Side-chain variants of a minibinder against ribosomal protein L23

The starting design was a 65-residue minibinder that laid two helices against eukaryotic 60S ribosomal protein L23. All structures and binding effects described here were predicted, and experiments might show otherwise.

Target sequence: MSKRGRAGSMGNKFRTTLGLCVGSVMNCADNTGAKNLYIISVKGIKGRLNKIPGATCGNMVMATVKKGKPELRKKVMPAVVVRQRRTWRRVDGGGYIYFEDNAGVIVNVKGDLKGSAISGPVAKECADLWPRIASAAGTVL

Starting design: GLKEELLRLVAEHNMVVRQIVALKREGRRNGMTRDVARRLARKQERREELIAMMERVLGAYEAQQ

This is the structural model for those sequences.
Amino acid sequence: MSKRGRAGSMGNKFRTTLGLCVGSVMNCADNTGAKNLYIISVKGIKGRLNKIPGATCGNMVMATVKKGKPELRKKVMPAVVVRQRRTWRRVDGGGYIYFEDNAGVIVNVKGDLKGSAISGPVAKECADLWPRIASAAGTVL
Amino acid sequence: GLKEELLRLVAEHNMVVRQIVALKREGRRNGMTRDVARRLARKQERREELIAMMERVLGAYEAQQ
Repeated sequence: MSKRGRAGSMGNKFRTTLGLCVGSVMNCADNTGAKNLYIISVKGIKGRLNKIPGATCGNMVMATVKKGKPELRKKVMPAVVVRQRRTWRRVDGGGYIYFEDNAGVIVNVKGDLKGSAISGPVAKECADLWPRIASAAGTVL
Repeated sequence: GLKEELLRLVAEHNMVVRQIVALKREGRRNGMTRDVARRLARKQERREELIAMMERVLGAYEAQQ
């Protein structure tokens, strides 16, 4: 059925899990042949700064492919997060949004896509930062 | 090592990117004052520096493979 929305009423426990954790696996939303992406951890940095969470939409991360083409699984590559399940505040106004999954796309350090297409929506916050991702997105939300 | 250095650069880049977005929002909301424009230019310059450093460190990491 629906989720347990009361998570906010217990604040501290659920707030510690609100960020997209580094070390998480996300879907790969591009057409490179990667099925998912493991986000490489910088565990000692999380949480001690201004309430900055781990990775969020529009962030570049270093990732490895856990499922996908063998040639992709052998290296560490930059990726940009294009969708997240964790709710965030929209840049254009008040209001909050979230997606049904966590997803990223493989890029180089300049933000050029390795693939040619992105499946599913891309957060506008991500598209505003990465013109090549914006150009490849079918839907920007 | 090089991997740890790369991850640190990526983390700083993510911070700078958020700062750039925040300054752009401030400029749209309150007007692009000289102060906001100066801060924005500094952050954009820093972002370019970080991209160059990440490119170099990633290249060095690949060369070790």

On the binder's first helix, Leu6, Leu7 and Val10 gathered around Met62 on a target strand, and Asn14 hydrogen-bonded to the backbone of target Met60. Further along, His13 met target Trp130, while Val17 and Val21 touched target Leu129. The second helix rested on the target's Val109, Lys110 and Pro78. Each variant was compared with the best design so far, called the baseline.

Step 1 swapped binder Leu6 to Glu and Leu58 to Arg. The leucines had touched target Met62 and Pro78, respectively. The variant ranked lower and was set aside. Glu6 still reached Met62, while Arg58 traded Pro78 for a hydrogen bond to the backbone of target Val76. Charged groups probably suited these nonpolar contacts poorly, though the two effects were not separated.

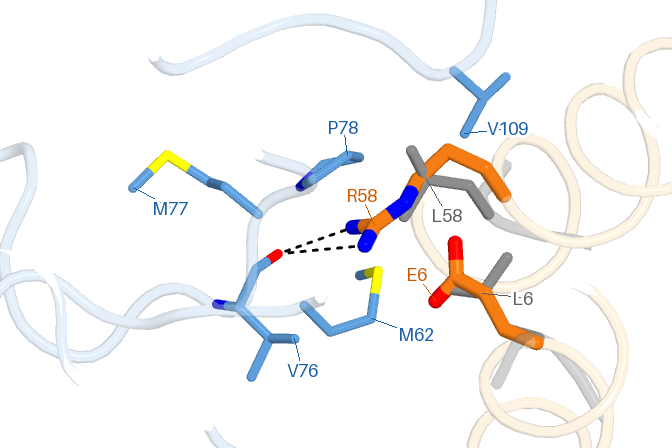
Leu6 to Glu and Leu58 to Arg near target Met62, Val76 and Pro78, with old side chains gray, new ones orange and target residues blue. Only one of the repeated predictions is pictured each time, with dashes for its possible hydrogen bonds; the text follows the consensus of the predictions, so the two can differ.

Step 2 changed binder Val21, which lay against target Leu129, to Trp. The modelled interaction got stronger, and the variant became the baseline. Trp21 kept Leu129 and also reached Val91 in a target loop, while binder Arg28 gained contact with target Asp92. The broad ring presumably covered nonpolar surface beyond the reach of valine.

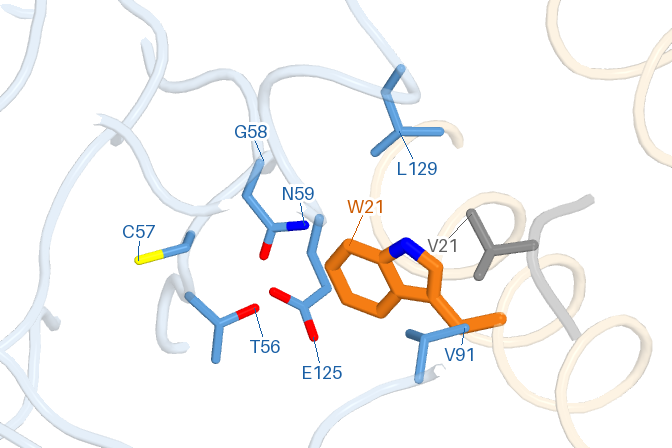
Val21 to Trp, with target Val91 and Leu129.

Step 3 combined Val10 to Met with Trp21 to Ala. The valine had contacted target Met60 and Met62, and the tryptophan Val91 and Leu129. This pair scored far below the baseline. The binder shifted, Met10 met target Ile40 and Thr64 instead, and Ala21 had no lasting partner. Either a poor fit of the longer methionine or loss of the ring could have been responsible.

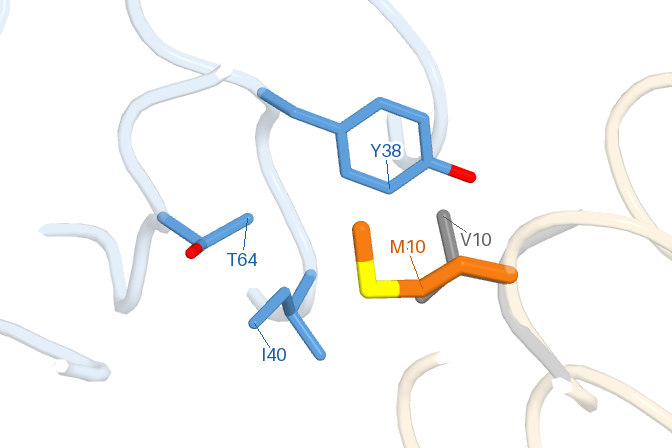
Val10 to Met near target Ile40 and Thr64, with the old binder superimposed on the new pose.

In step 4, Glu62, a second-helix residue with no stable target contact, was swapped to Gln. The change was predicted to be strongly deleterious. Gln62 gained a hydrogen bond to the backbone of target Val76, so the contacts did not explain the decline.

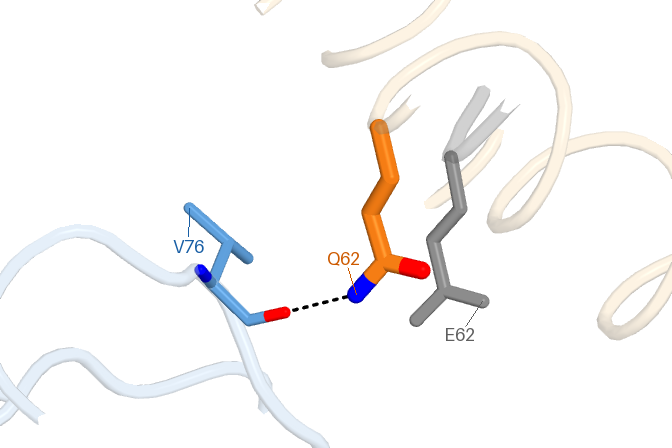
Glu62 to Gln beside target Val76.

Step 5 paired Glu62 to Gln with His13 to Phe, where the histidine had touched target Trp130. The variant ranked higher, and both swaps joined Trp21 in the baseline. Phe13 contacted target Met60 as well as Trp130, and Gln62 again bonded to Val76. The binder repositioned, with its Lys3 and Arg18 gaining hydrogen bonds to the backbones of target Ser41 and Cys57. Comparison with step 4 pointed to Phe13 as the source of the gain, probably because a nonpolar ring suited the methionine and tryptophan better than polar histidine did.

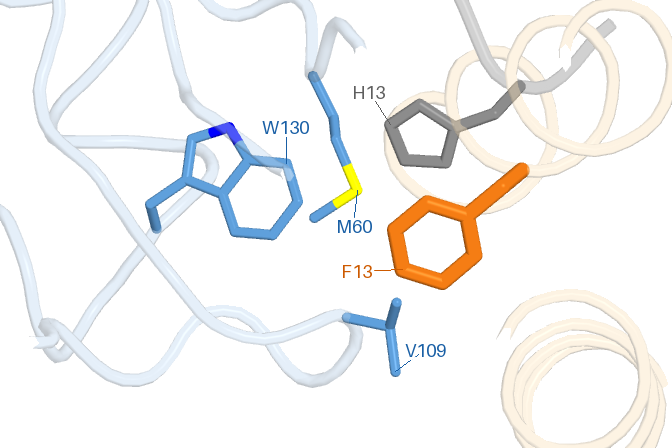
His13 to Phe, with target Met60 and Trp130.

Step 6 swapped binder Asn14 to Tyr. The asparagine had nestled against target Asn59 and Met60 and bonded to the latter's backbone. The design ranked far lower and could not be placed reliably on the target. The bulky ring was probably unable to reproduce the short amide's hydrogen bond.

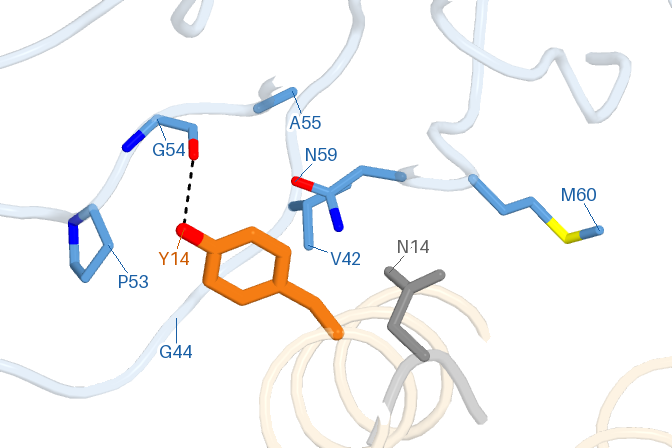
Asn14 to Tyr near target Asn59 and Met60.

Step 7 changed Leu7 to Tyr and Ala11 to Trp. Leu7 had touched target Ile40, Ser41, Val42 and Met62, whereas Ala11 had no regular partner. The modelled interaction got much weaker. Tyr7 bonded to the Ile40 backbone but lost Val42 and Met62, and Trp11 found no lasting contact. Lost nonpolar packing or added bulk may have outweighed the new bond.

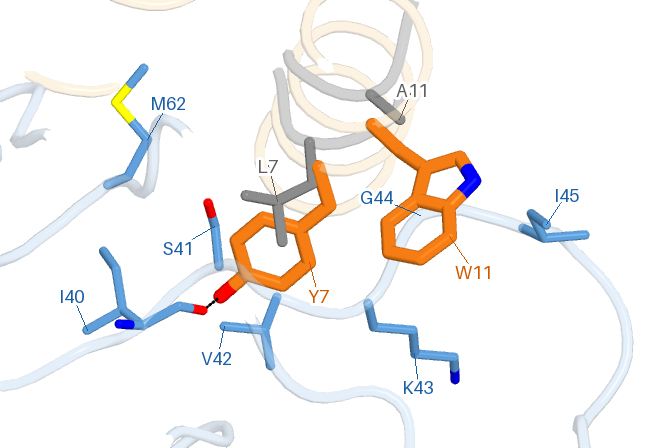
Leu7 to Tyr and Ala11 to Trp, with target Ile40, Ser41, Val42 and Met62.

Step 8 swapped Val10 to Ile and Trp21 to Asn. In the current baseline, Val10 sat on target Met60 and Met62, and Trp21 on Asp128 and Leu129 of a target helix. The variant scored far below it, and its binding geometry was uncertain. Crowding at position 10 and lost hydrophobic cover at 21 were both plausible causes.

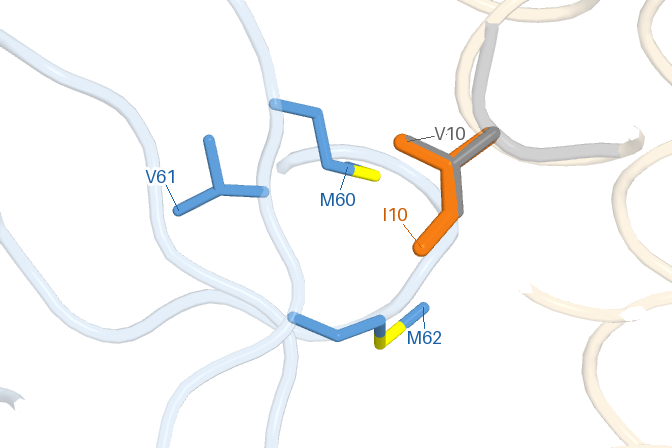
Val10 to Ile near target Met60 and Met62, with the variant overlaid on the earlier pose.

In step 9, Trp21 to Ala accompanied Gln62 to Arg, replacing the ring on target Asp128 and Leu129 and the amide bonded to target Val76. Together they were predicted to be highly deleterious. No dependable placement emerged, and this pair alone could not show which swap was responsible.

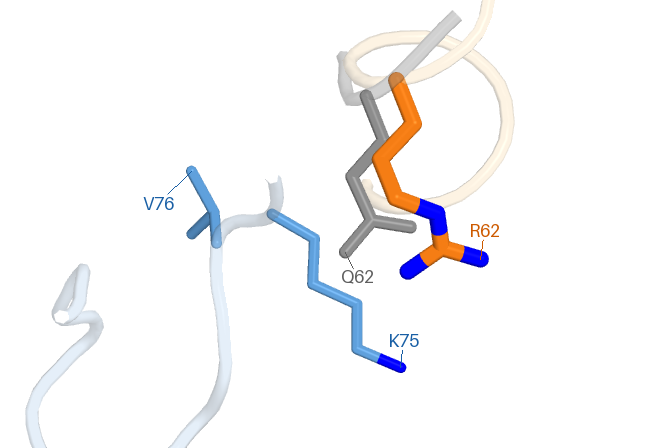
Gln62 to Arg near target Lys75 and Val76, with the variant overlaid on the earlier pose.

Step 10 made Gln62 to Arg alone, again replacing the partner of target Val76. It ranked far lower. Arg62 kept the backbone bond, but the binder moved, and its Lys3 and Arg47 lost their bonds to target Ser41 and Lys110. A longer, positive side chain near target Lys75 may have unsettled the fit. The outcome of step 9 therefore could not be assigned to Ala21 alone.

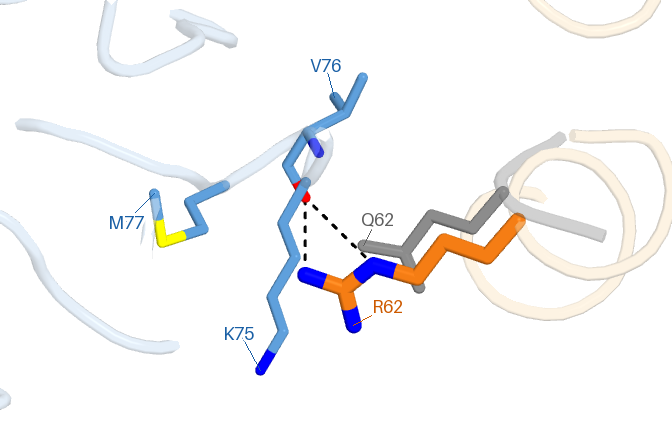
Gln62 to Arg, with target Lys75, Val76 and Met77.

Step 11 changed Arg47 to Ser and Gln65 to Ser. Arg47 had bonded to the backbone of target Lys110, while the terminal Gln65 only grazed target Val76. The modelled interaction became far weaker. Neither serine held a contact, and the binder shifted, losing the backbone bonds made by its Lys3 and Arg18. Loss of arginine's reach seemed the likelier cause, although it was not tested separately.

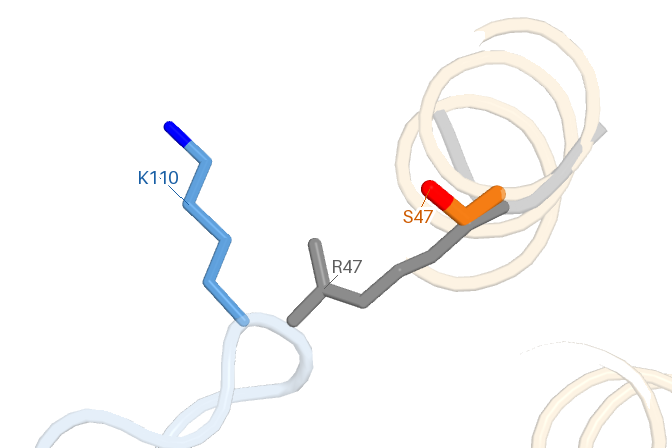
Arg47 to Ser beside target Lys110.

Step 12 swapped binder Glu55, which leaned on Val109 in a target loop, to Trp. The result scored far below the baseline, with no well-defined bound arrangement. Although valine is nonpolar, the site may have lacked room for so large a ring.

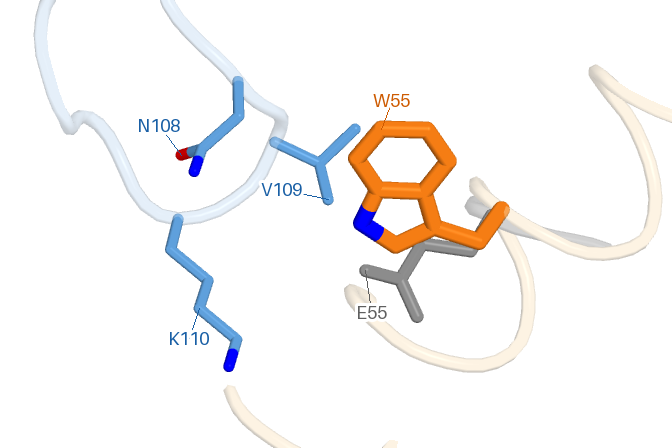
Glu55 to Trp near target Val109, with the variant overlaid on the earlier pose.

Step 13 changed binder Lys3 to Leu. The lysine had lain along target Ile40 and Val42 and bonded to the Ser41 backbone. The swap was predicted to be roughly neutral, and Lys3 was retained. Leu3 preserved both nonpolar contacts without the bond, while binder Arg18 gained a bond to target Asn59. Either packing mattered most here, or changes elsewhere compensated.

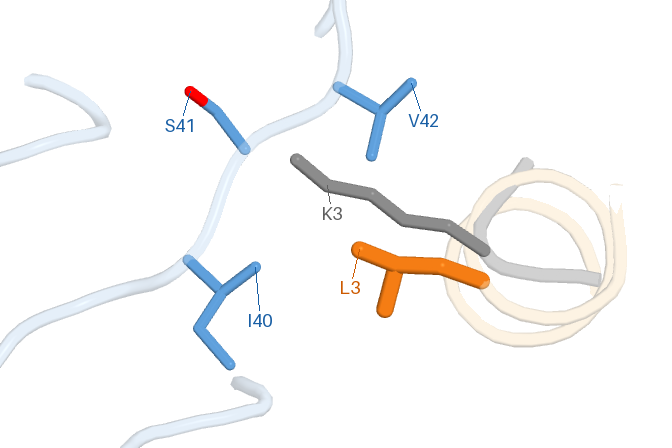
Lys3 to Leu, with target Ile40, Ser41 and Val42.

Step 14 combined Ile51 to Ser with Glu55 to Thr. Both original residues had touched target Val109, and Ile51 also met Lys110. The design ranked far lower, and its position on the target was unresolved. The smaller polar side chains probably removed packing that supported the second helix, though their separate roles remained unknown.

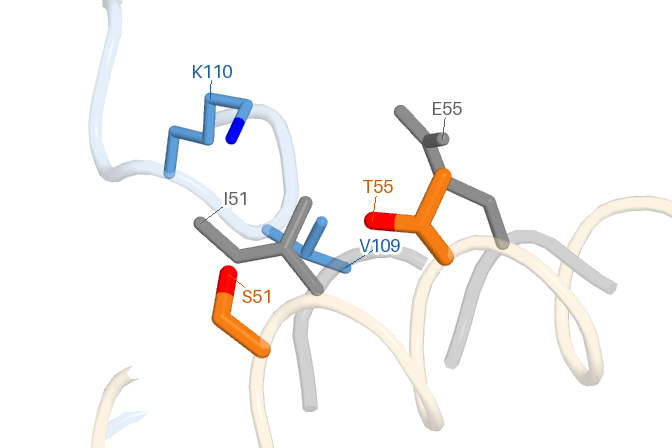
Ile51 to Ser and Glu55 to Thr near target Val109 and Lys110.

Step 15 swapped Asn14 to Glu, replacing the amide bonded to the backbone of target Met60. This was predicted to be strongly deleterious, and no reliable binding mode was found. Glutamate is longer, charged and unable to donate a side-chain hydrogen bond. Together with the tyrosine result, this suggested a need for both asparagine's size and its bonding pattern.

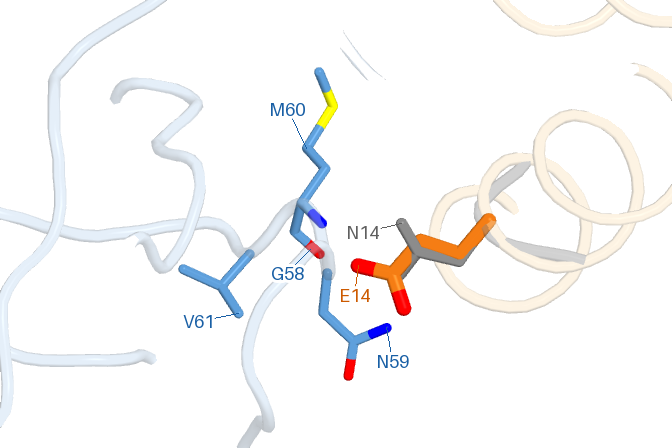
Asn14 to Glu near target Asn59 and Met60, with the variant overlaid on the earlier pose.

Step 16 changed binder Phe13, seated against target Met60 and Trp130, to Trp. The variant scored below the baseline. Trp13 kept both partners, but binder Arg47 lost its bond to target Lys110. The larger ring may have altered how the second helix sat.

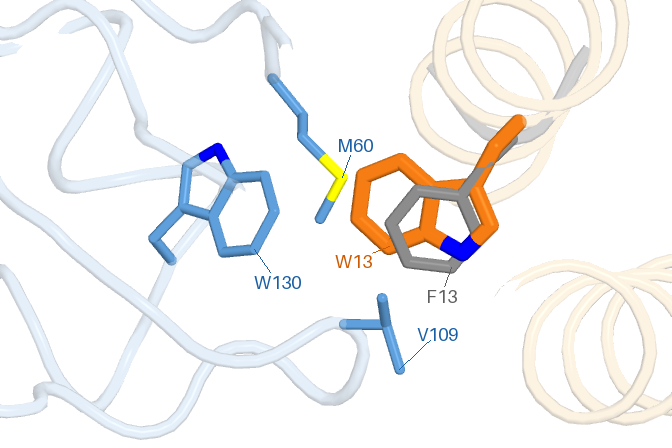
Phe13 to Trp, with target Met60, Val109 and Trp130.

The best design was that of step 5, carrying His13 to Phe, Val21 to Trp and Glu62 to Gln. It ranked far higher than the start, with a confidently predicted interface.

Final design: GLKEELLRLVAEFNMVVRQIWALKREGRRNGMTRDVARRLARKQERREELIAMMERVLGAYQAQQ

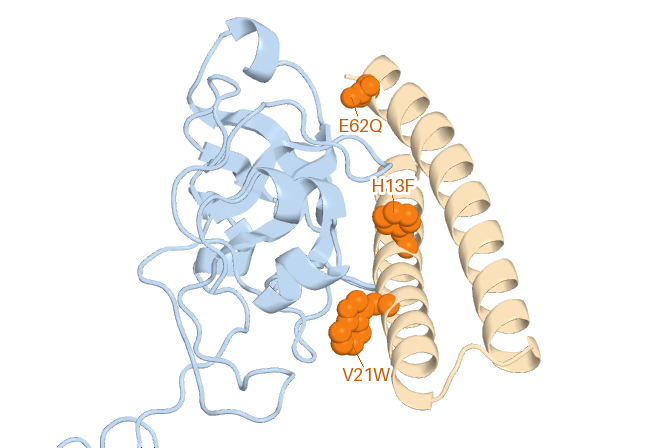
The final complex, with the target pale blue, the binder pale orange and side chains differing from the start as orange spheres.

Overall, the predictions favored a largely nonpolar face on the first helix, built around one close polar contact. The clearest preferences were Phe13, over His or Trp, against target Met60 and Trp130; Trp21 against target Leu129; and Asn14 at the backbone of target Met60. Paired swaps gave less direct support for keeping Leu6, Leu7 and Val10 around target Met62, Ile51 and Arg47 at the target's Val109 and Lys110 loop, and Leu58 on target Pro78. Binder position 3 accepted Lys or Leu.

The predictions disfavored Tyr or Glu at binder position 14, Trp at 55 and Arg at 62, as well as paired swaps that put charges on nonpolar contacts or shortened the second helix's contacting side chains. Gln62 was carried along without evidence of a benefit of its own. Wider nonpolar coverage was favored where the side chain fitted, whereas a new hydrogen bond to the target backbone was not enough to raise a design's rank.